Side-chain changes in an antibody Fv against CcmK4

A binder at this site must cover exposed hydrophobic side chains while accommodating the polar and charged groups beside them. The target is CcmK4, a carboxysome shell protein from Synechocystis sp. The site spans a helix, a loop and neighboring strands, where isoleucine, valine and tryptophan lie among lysine, asparagine and acidic residues.

Target sequence: SAQSAVGSIETIGFPGILAAADAMVKAGRITIVGYIRAGSARFTLNIRGDVQEVKTAMAAGIDAINRTEGADVKTWVIIPRPHENVVAVLPIDFSPEVEPFREAAEGLNRR

Starting Fv: VH: QVQLQESGPGLVKPSQTLSLTCSFSGFSLSTIGLGVGWIRQPSGKGLEWLAYIKYDDEISYNPSLKSRLTISKDTSKNQVSLKITSVTAADTAVYFCARVKTKALQYWGQGTLVTVSS VL: DIQMTQSTSSLSASVGDRVTITCRASQRIGDNLAWYQQKPGKAVKLLIYYAFVRYSGVPSRFSGSGSGTDYTLTISSLQQEDFATYFCQQIESIPRTFGQGTKLEIK

A model of the two together, with the target as the first chain:
């Protein structure tokens, strides 16, 4: 498949990550590939897609968190072309349960 | 609706302590992610970041002024205070407070002029 | 301290023009950059944060771009209400330093 960018965002609060996730998938042609809960009510969301789509989605997600009372963006990063060793080890790769959503997002681009 | 209002003495004599209060409404400093910061602007000059205090009591000061600055909050009164000791004419400026979230200054007060003059 | 330089202190433009305002950091800031608009008699407004994220309520004609040390604010079609002074601020490290401002004036 095409190489794709990864976006990762960490928030305080579940309502914030919920708002971010929804805003991201609506704003850009990306797939949510990971969700990580850490201690102290921190949540991380990982998305994949073309670099411009990931950037658009990240902007929407960051804005959604900032508009959510009680939520906070702790950090985020966009890596346009993550090294294959990184993808092999970290939870940022596509999985069987997310493949239908990858196909829908990429299908809009391919069709 | 988020609003912030600065209040201060207007005029302060050199060597005295400048005390400023930021009163705000439409949010609480008990809310996760929020803070209040102070910025000043001398006449015809650029903006200078001074300090902030956050919901979790994290405090940061501009290192060049740290020995003279004290920031504090009273969450029950929706107020944040800034004190600057040993003022000089260089401290003459319009002082702003602003709500901080994600390190950005989202909402600013209108500012209050403080003049340091003998 | 990270220095923020806005090389143009004043810029003239007409309504409808595409305007770019630049800001340079003395070191890499990881897209930790905000843009603000200041008008006399009005509260300062946040426009853009994290270099490219438009703040809620900010018109879509405002956008931010750049990376590393070089950043720009673009107004795609200048409106009468956009004549103001624009400041960048790095939000990577303490102190959160500002650029000196760029005044956008009516031609």
């Amino acid at each position: 498949s095409a190489q794709s960018a990864v976006g990762s965002i960490e928030t305080i609060g579940f309502p914030g990550i919920l708002a971010a996730a929804d805003a991201m998938v609506k704003a850009g042609r990306i797939t949510i590939v990971g969700y990580i809960r850490a201690g102290s009510a921190r949540f991380t969301l990982n998305i994949r897609g073309d670099v411009q789509e990931v950037k658009t989605a990240m902007a929407a997600g960051i804005d959604a968190i900032n508009r959510t009372e009680g939520a906070d963006v702790k950090t985020w990063v966009i890596i346009p072309r993550p090294h294959e060793n990184v993808v092999a080890v970290l939870p940022i790769d596509f999985s069987p349960e997310v493949e239908p959503f990858r196909e829908a997002a990429e299908g809009l681009n391919r069709r | 609706q988020v609003q912030l209002q600065e209040s201060g003495p207007g005029l302060v004599k050199p060597s005295q302590t400048l005390s400023l209060t930021c009163s705000f409404s439409g949010f609480s400093l008990s809310t996760i992610g929020l803070g209040v910061g102070w910025i000043r602007q001398p006449s015809g000059k650029g903006l200078e970041w001074l300090a902030y205090i956050k919901y979790d009591d994290e405090i940061s000061y501009n290192p060049s002024l740290k020995s003279r600055l004290t920031i504090s909050k009273d969450t029950s009164k929706n107020q944040v205070s800034l004190k600057i000791t040993s003022v000089t004419a260089a401290d003459t400026a319009v002082y702003f407070c602003a709500r901080v979230k994600t390190k950005a200054l989202q909402y600013w007060g209108q500012g209050t002029l403080v003049t340091v003059s003998s | 301290d990270i220095q923020m330089t806005q090389s143009t202190s004043s810029l003239s433009a007409s309504v409808g023009d595409r305007v770019t305002i630049t800001c340079r950091a003395s070191q890499r800031i990881g897209d930790n950059l905000a843009w603000y608009q200041q008008k006399p008699g009005k509260a300062v407004k946040l426009l853009i944060y994290y270099a490219f994220v438009r703040y809620s309520g900010v018109p879509s004609r405002f956008s931010g771009s750049g990376s590393g040390t070089d950043y720009t604010l673009t107004i795609s079609s200048l409106q009468q209400e956009d004549f103001a002074t624009y400041f960048c601020q790095q939000i990577e490290s303490i102190p959160r330093t500002f650029g000196q401002g760029t005044k956008l004036e009516i031609k």

Every structure and binding effect described here is computed, not measured. Numbering is sequential along each chain and follows no antibody scheme. Each step is compared with the parent, the best design so far, and its changes carry forward only where a new parent is declared.

1. Light-chain tyrosine 50, which lies in CDR-L2 against target Ile62 and Trp76, changes to valine. The predicted outcome, relative to the parent, is a loss. No reliable bound structure emerges, but valine is probably too short to span the helix and strand residues that the ring covers.

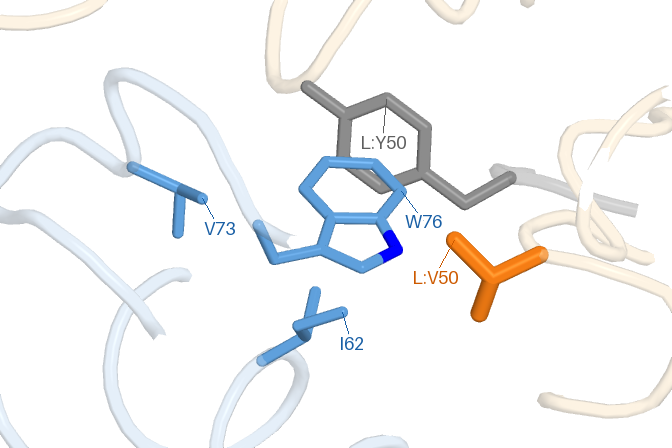
Light-chain tyrosine 50 (gray) to valine (orange) is shown with target Ile62, Val73 and Trp76 (blue). The close-ups each come from a single predicted structure, whose polar contacts are dashed; a bond that most other predictions lack is treated as absent in the text.

2. Light-chain aspartate 31, which touches target Trp76 from CDR-L1, changes to tyrosine. The Fv is expected to bind more tightly, and this variant becomes the parent. Tyrosine meets the same tryptophan, and an aromatic ring likely suits the indole better than a carboxylate, which is costly to strip of water.

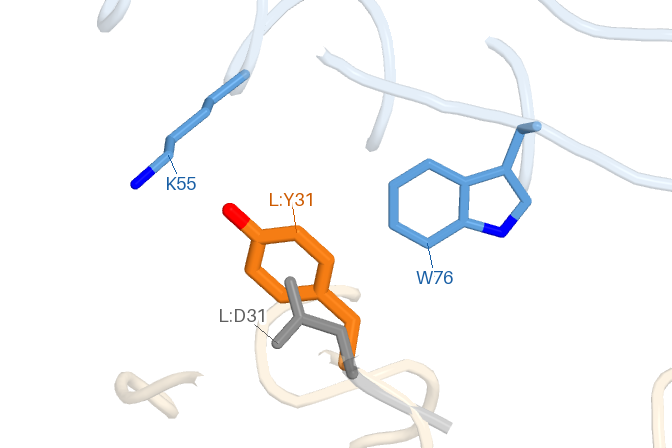
Light-chain aspartate 31 to tyrosine is shown with target Lys55 and Trp76.

3. Three light-chain changes come together: tyrosine 49 to isoleucine, tyrosine 50 to methionine and valine 53 to aspartate. All three old residues touch target Ile62, and they also reach target Asn66, Trp76 and Ala59, respectively. In the model, the Fv appears far worse at binding. Its placement is uncertain and no change can be singled out, though removing two rings and adding a charge plausibly spoils a hydrophobic patch.

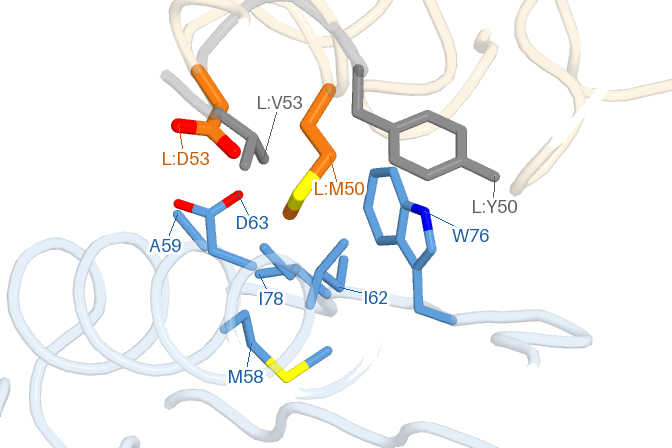
Light-chain tyrosine 50 to methionine and valine 53 to aspartate are shown with target Ala59, Ile62, Asp63 and Trp76.

4. Heavy-chain lysine 101 and threonine 102 both change to histidine, and light-chain tyrosine 50 to methionine. In CDR-H3, the lysine hydrogen-bonds to the backbone of target Asn66 and Ala71, and the threonine touches target Val73; the tyrosine covers target Ile62 and Trp76. The variant is predicted to perform far worse than the parent. With no dependable structure, the loss cannot be divided among the changes.

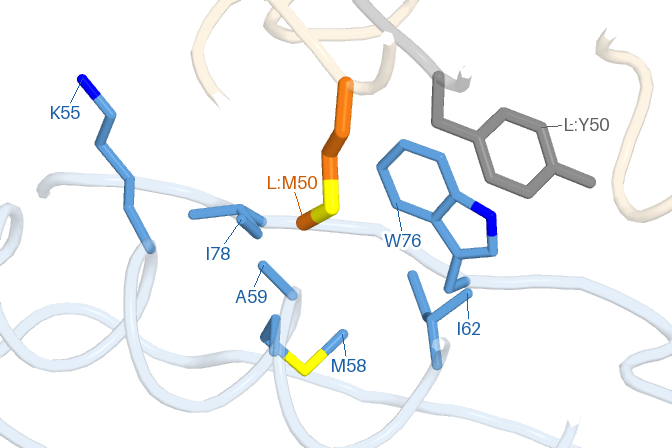
Light-chain tyrosine 50 to methionine is shown with target Met58, Ile62 and Trp76.

5. Light-chain phenylalanine 52, resting in CDR-L2 against target Lys55, Ala59 and Trp76, changes to arginine. Predicted affinity falls sharply. The new contacts cannot be assigned, but a positive charge would likely be unwelcome beside the target's lysine and its nonpolar neighbors.

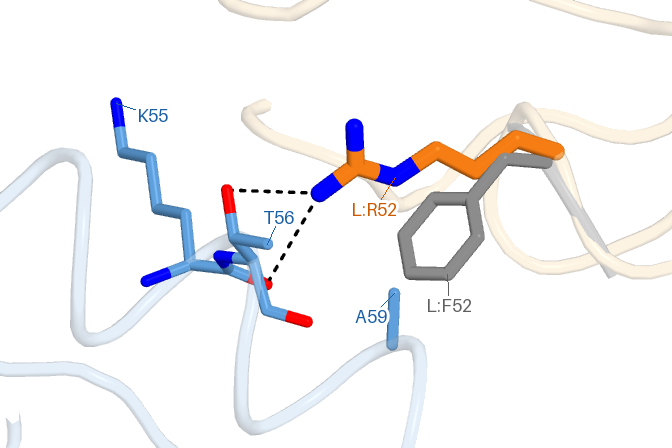
Light-chain phenylalanine 52 to arginine is shown with target Lys55, Thr56 and Ala59, the old binder superimposed on the new pose.

6. Heavy-chain serine 60 changes to alanine, heavy-chain threonine 102 to serine, and light-chain tyrosine 55 to phenylalanine. Only the threonine has a consistent contact, with target Val73. The set is expected to strengthen the complex greatly, giving a new parent. Heavy-chain Ser102 hydrogen-bonds to target Asn66, while heavy-chain Lys101 trades its bond to that residue's backbone for packing against it. The other two positions still make no lasting contact. The new bond is a plausible contributor, although this step does not isolate it.

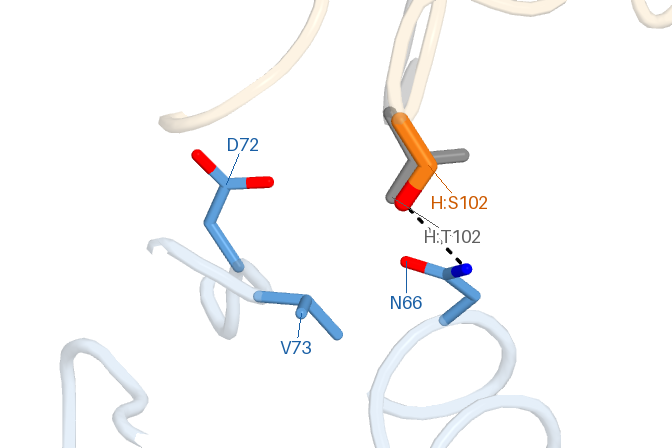
Heavy-chain threonine 102 to serine is shown with target Asn66, Asp72 and Val73.

7. Heavy-chain threonine 31, which grazes target Glu69 and Gly70 from CDR-H1, changes to asparagine. The computed outcome is a loss. Asparagine hydrogen-bonds to target Glu69, and light-chain Ser56 gains contact with target Arg67. These added contacts do not explain the decline.

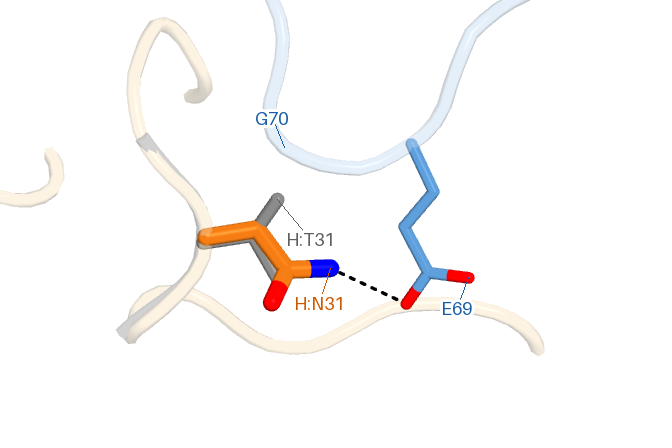
Heavy-chain threonine 31 to asparagine is shown with target Glu69 and Gly70.

8. Heavy-chain alanine 60, a CDR-H2 residue with no regular target contact, changes to tyrosine. The Fv is expected to bind about as tightly as the parent. Heavy-chain Ile32 now touches target Gly70, and heavy-chain Lys101 regains its bond to the backbone of target Asn66. The tyrosine itself finds no partner, which probably explains why its bulk matters little.

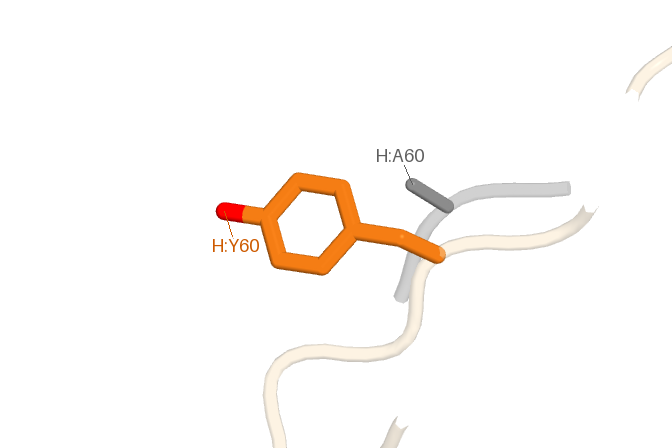
Heavy-chain alanine 60 to tyrosine is shown, with no target residue near enough to draw.

9. Heavy-chain serine 102 changes to threonine, light-chain serine 93 to glutamate, and light-chain isoleucine 94 to leucine. The first hydrogen-bonds to target Asn66; the other two, in CDR-L3, make no stable contact. The model suggests that the Fv is worse at binding. Threonine packs against target Val73 and gives up the hydrogen bond, while the CDR-L3 pair stays disengaged. The lost bond is a likely cause, though the changes are not separated here.

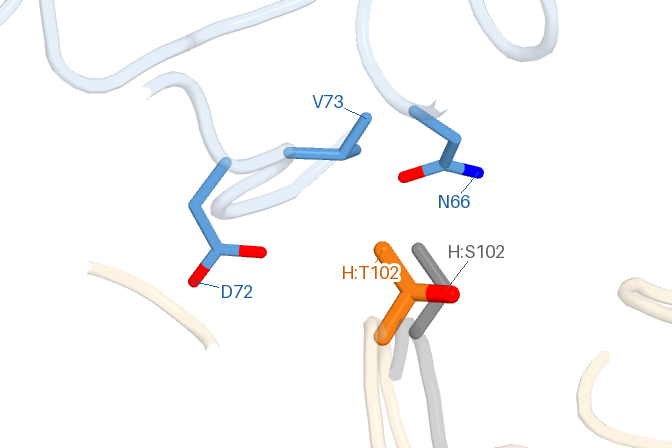
Heavy-chain serine 102 to threonine is shown with target Asn66, Asp72 and Val73.

10. In the heavy chain, isoleucine 32 changes to valine, tyrosine 55 to leucine, and serine 102 to histidine. The isoleucine rests on target Ile12, the tyrosine brushes it, and the serine bonds to target Asn66. The variant is predicted to perform far worse than the parent. Histidine keeps that bond and packs against target Asn66 and Val73, but both contacts with target Ile12 disappear, and heavy-chain Lys101 loses its hold on target Asn66 and Ala71. Lost packing and crowding by histidine may both contribute.

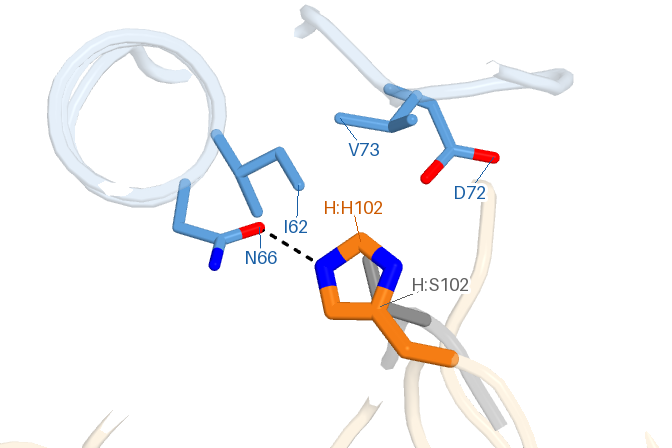
Heavy-chain serine 102 to histidine is shown with target Ile62, Asn66, Asp72 and Val73.

11. Heavy-chain lysine 103, in CDR-H3 but without a consistent target partner, changes to arginine. Predicted affinity stays about the same. Heavy-chain Ile32 picks up target Gly70, but the arginine engages nothing, so this exchange of positive side chains probably goes unfelt at the interface.

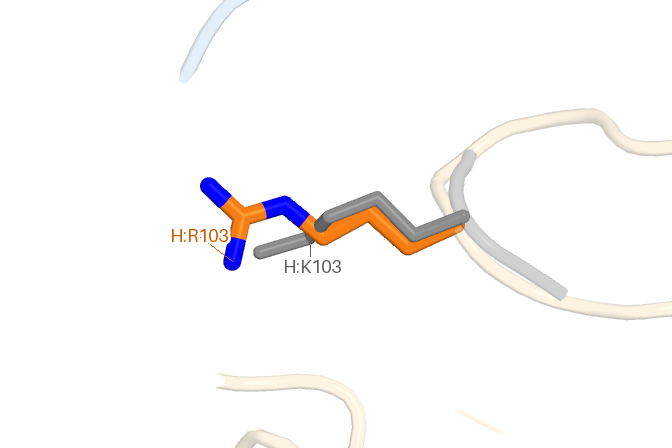
Heavy-chain lysine 103 to arginine is shown, with no target residue within drawing range.

12. Heavy-chain serine 102 changes to histidine, light-chain glutamate 92 to aspartate, and light-chain isoleucine 94 to leucine. Only the serine engages the target, at Asn66. The combination is expected to weaken the complex greatly. No trustworthy structure results. Histidine is suspect because every variant carrying it here fares badly, but it is never tested alone.

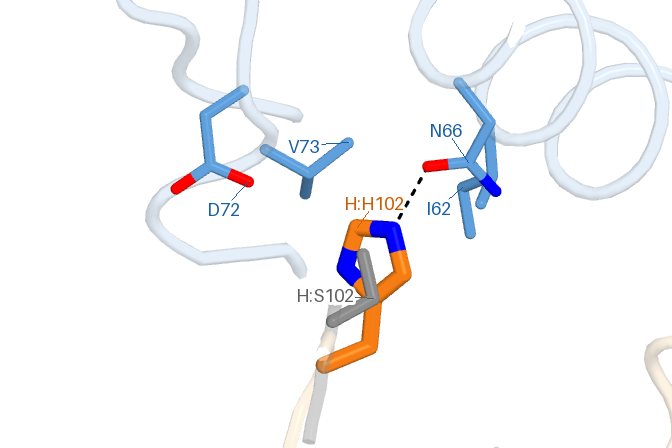
Heavy-chain serine 102 to histidine is shown beside target Ile62, Asn66, Asp72 and Val73.

13. Heavy-chain serine 102, bonded to target Asn66, changes to threonine on its own. The predicted outcome against the parent is a loss. Threonine again exchanges the bond for contact with target Val73, and heavy-chain Lys101 shifts from packing against target Asn66 to bonding with its backbone. The extra methyl group may turn the hydroxyl away from its partner. This comparison supports crediting serine with at least part of the gain in step 6.

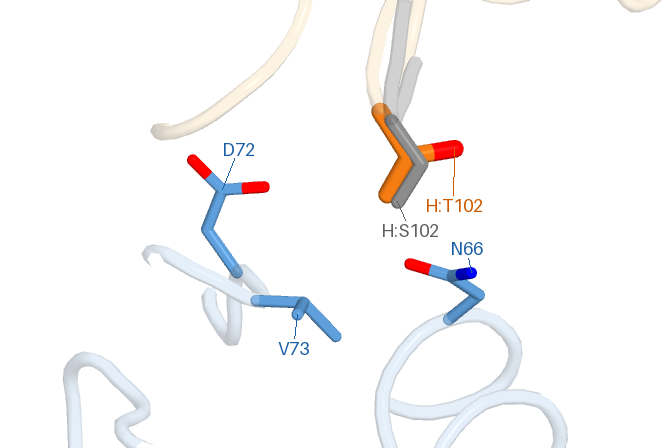
Heavy-chain serine 102 to threonine is shown beside target Asn66, Asp72 and Val73.

14. Heavy-chain threonine 31 changes to serine, heavy-chain glycine 33 to arginine, and light-chain phenylalanine 52 to methionine. The threonine skims target Glu69 and Gly70, the glycine skims target Asp72, and the phenylalanine covers target Lys55, Ala59 and Trp76. The Fv is expected to bind much less tightly. Serine makes no lasting contact, and methionine keeps target Ala59 and Trp76. Arginine spreads over target Ile12 and Gly70 through Asp72, bonding to the backbone of target Gly70. Fitting so large a residue in place of glycine may strain CDR-H1, but the contacts identify no single cause.

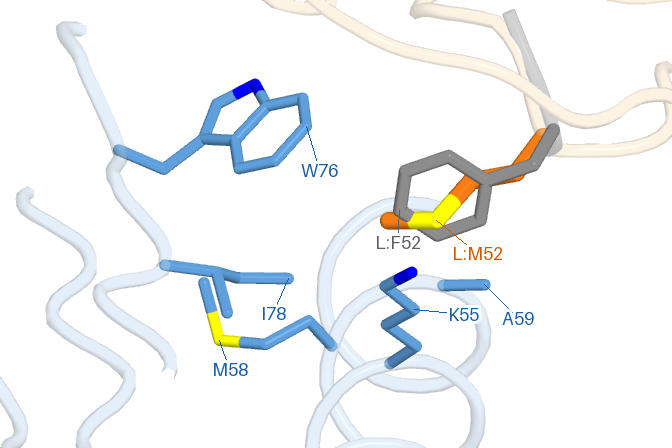
Light-chain phenylalanine 52 to methionine is shown with target Lys55, Ala59, Trp76 and Ile78.

15. Light-chain tyrosine 49, a framework residue that lies against target Ile62 and hydrogen-bonds to target Asn66, changes to leucine. In the model, this leaves the Fv far worse at binding. Leucine scarcely reaches either partner, and heavy-chain Lys54 ends up near the like charge of target Lys74. Hydrophobic character alone apparently cannot replace tyrosine's reach and hydroxyl.

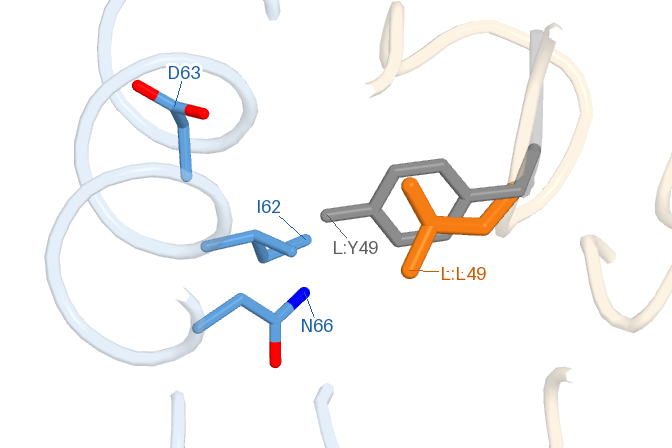
Light-chain tyrosine 49 to leucine is shown with target Ile62, Asp63 and Asn66.

16. Light-chain phenylalanine 52, against target Lys55, Ala59 and Trp76, changes to tyrosine. The variant is predicted to perform on par with the parent. The ring keeps those contacts and adds a hydrogen bond to the backbone of target Lys55. That bond may only repay the cost of taking the hydroxyl out of water.

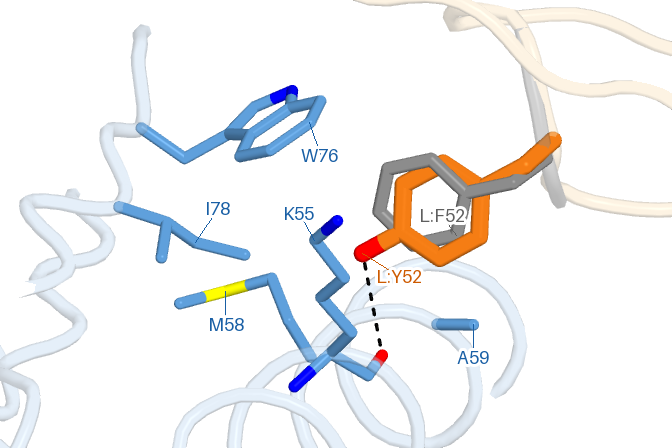
Light-chain phenylalanine 52 to tyrosine is shown with target Lys55, Ala59 and Trp76.

17. Light-chain phenylalanine 52, with those same partners, changes to methionine alone. Predicted affinity rises slightly, and the variant becomes the parent. Methionine lies against target Lys55 and Trp76 but no longer Ala59. The contacts do not explain the small gain, although a flexible nonpolar chain may fit more easily. The loss in step 14 therefore probably involves its heavy-chain changes.

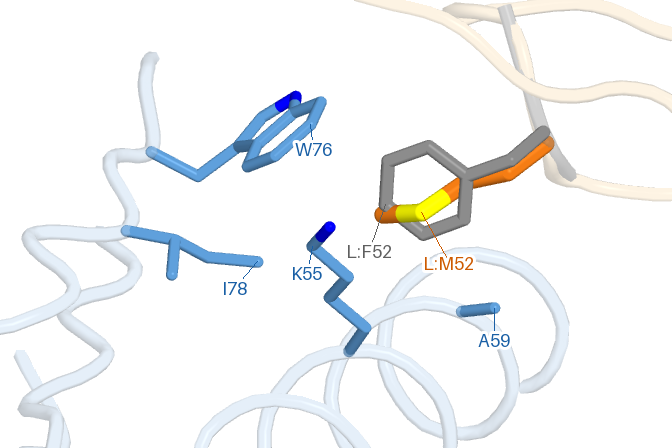
Light-chain phenylalanine 52 to methionine is shown beside target Lys55, Ala59, Trp76 and Ile78.

18. Heavy-chain serine 102, still bonded to target Asn66, changes to valine. This is expected to weaken the complex greatly. Valine packs against target Asn66 and Val73 but has no hydroxyl to offer. As with threonine, packing by a branched side chain seems a poor substitute for serine's hydrogen bond.

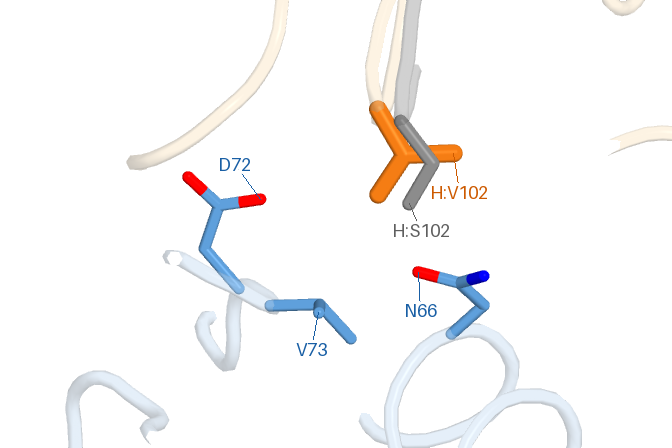
Heavy-chain serine 102 to valine is shown with target Asn66, Asp72 and Val73.

19. Heavy-chain isoleucine 32, which meets target Ile12 from CDR-H1, changes to threonine. The computed outcome is a wash, so the parent stands. Threonine settles against target Gly70 instead, suggesting that one modest contact can replace another here.

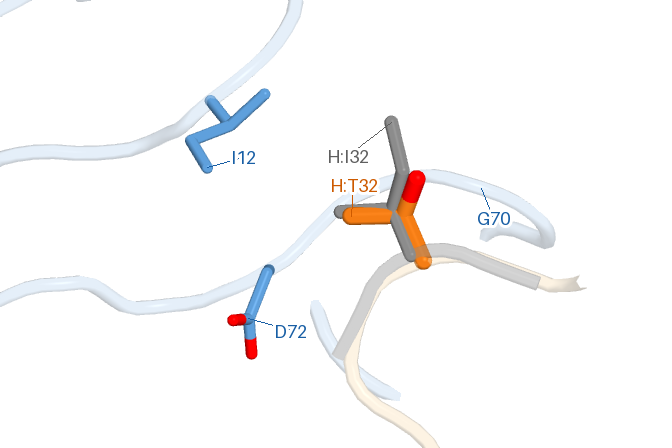
Heavy-chain isoleucine 32 to threonine is shown with target Ile12, Gly70 and Asp72.

The best design overall comes from step 17. Its interface is modelled with confidence, and it is predicted to bind far better than the starting Fv. It differs from the start in carrying heavy-chain Ala60 and Ser102 and light-chain Tyr31, Met52 and Phe55.

Final Fv: VH: QVQLQESGPGLVKPSQTLSLTCSFSGFSLSTIGLGVGWIRQPSGKGLEWLAYIKYDDEIAYNPSLKSRLTISKDTSKNQVSLKITSVTAADTAVYFCARVKSKALQYWGQGTLVTVSS VL: DIQMTQSTSSLSASVGDRVTITCRASQRIGYNLAWYQQKPGKAVKLLIYYAMVRFSGVPSRFSGSGSGTDYTLTISSLQQEDFATYFCQQIESIPRTFGQGTKLEIK

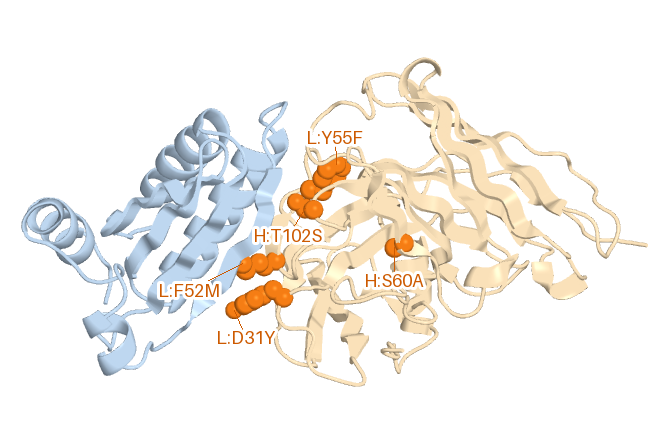
The whole final complex is shown with the target pale blue, the binder pale orange, and side chains that differ from the start as orange spheres.

The predictions favor a light chain that covers target Ile62 and Trp76 with aromatic and nonpolar side chains. Light-chain Tyr50 spans both, Tyr31 adds a ring against the tryptophan, and Val53 lies along the target helix. Light-chain position 52 accepts phenylalanine or tyrosine and slightly prefers methionine. The polar center is target Asn66, which is best served by hydrogen bonds from light-chain Tyr49 and from a small, unbranched serine at heavy-chain position 102. Heavy-chain Lys101 packs against the same asparagine and bonds to the backbone of target Ala71.

The predictions disfavor shorter aliphatic residues at light-chain positions 49 and 50, aspartate at light-chain position 31, arginine at light-chain position 52, and threonine, valine or probably histidine at heavy-chain position 102. Single changes away from the contact surface make little difference, and added hydrogen bonds to target Glu69 or the backbone of target Lys55 bring no predicted gain.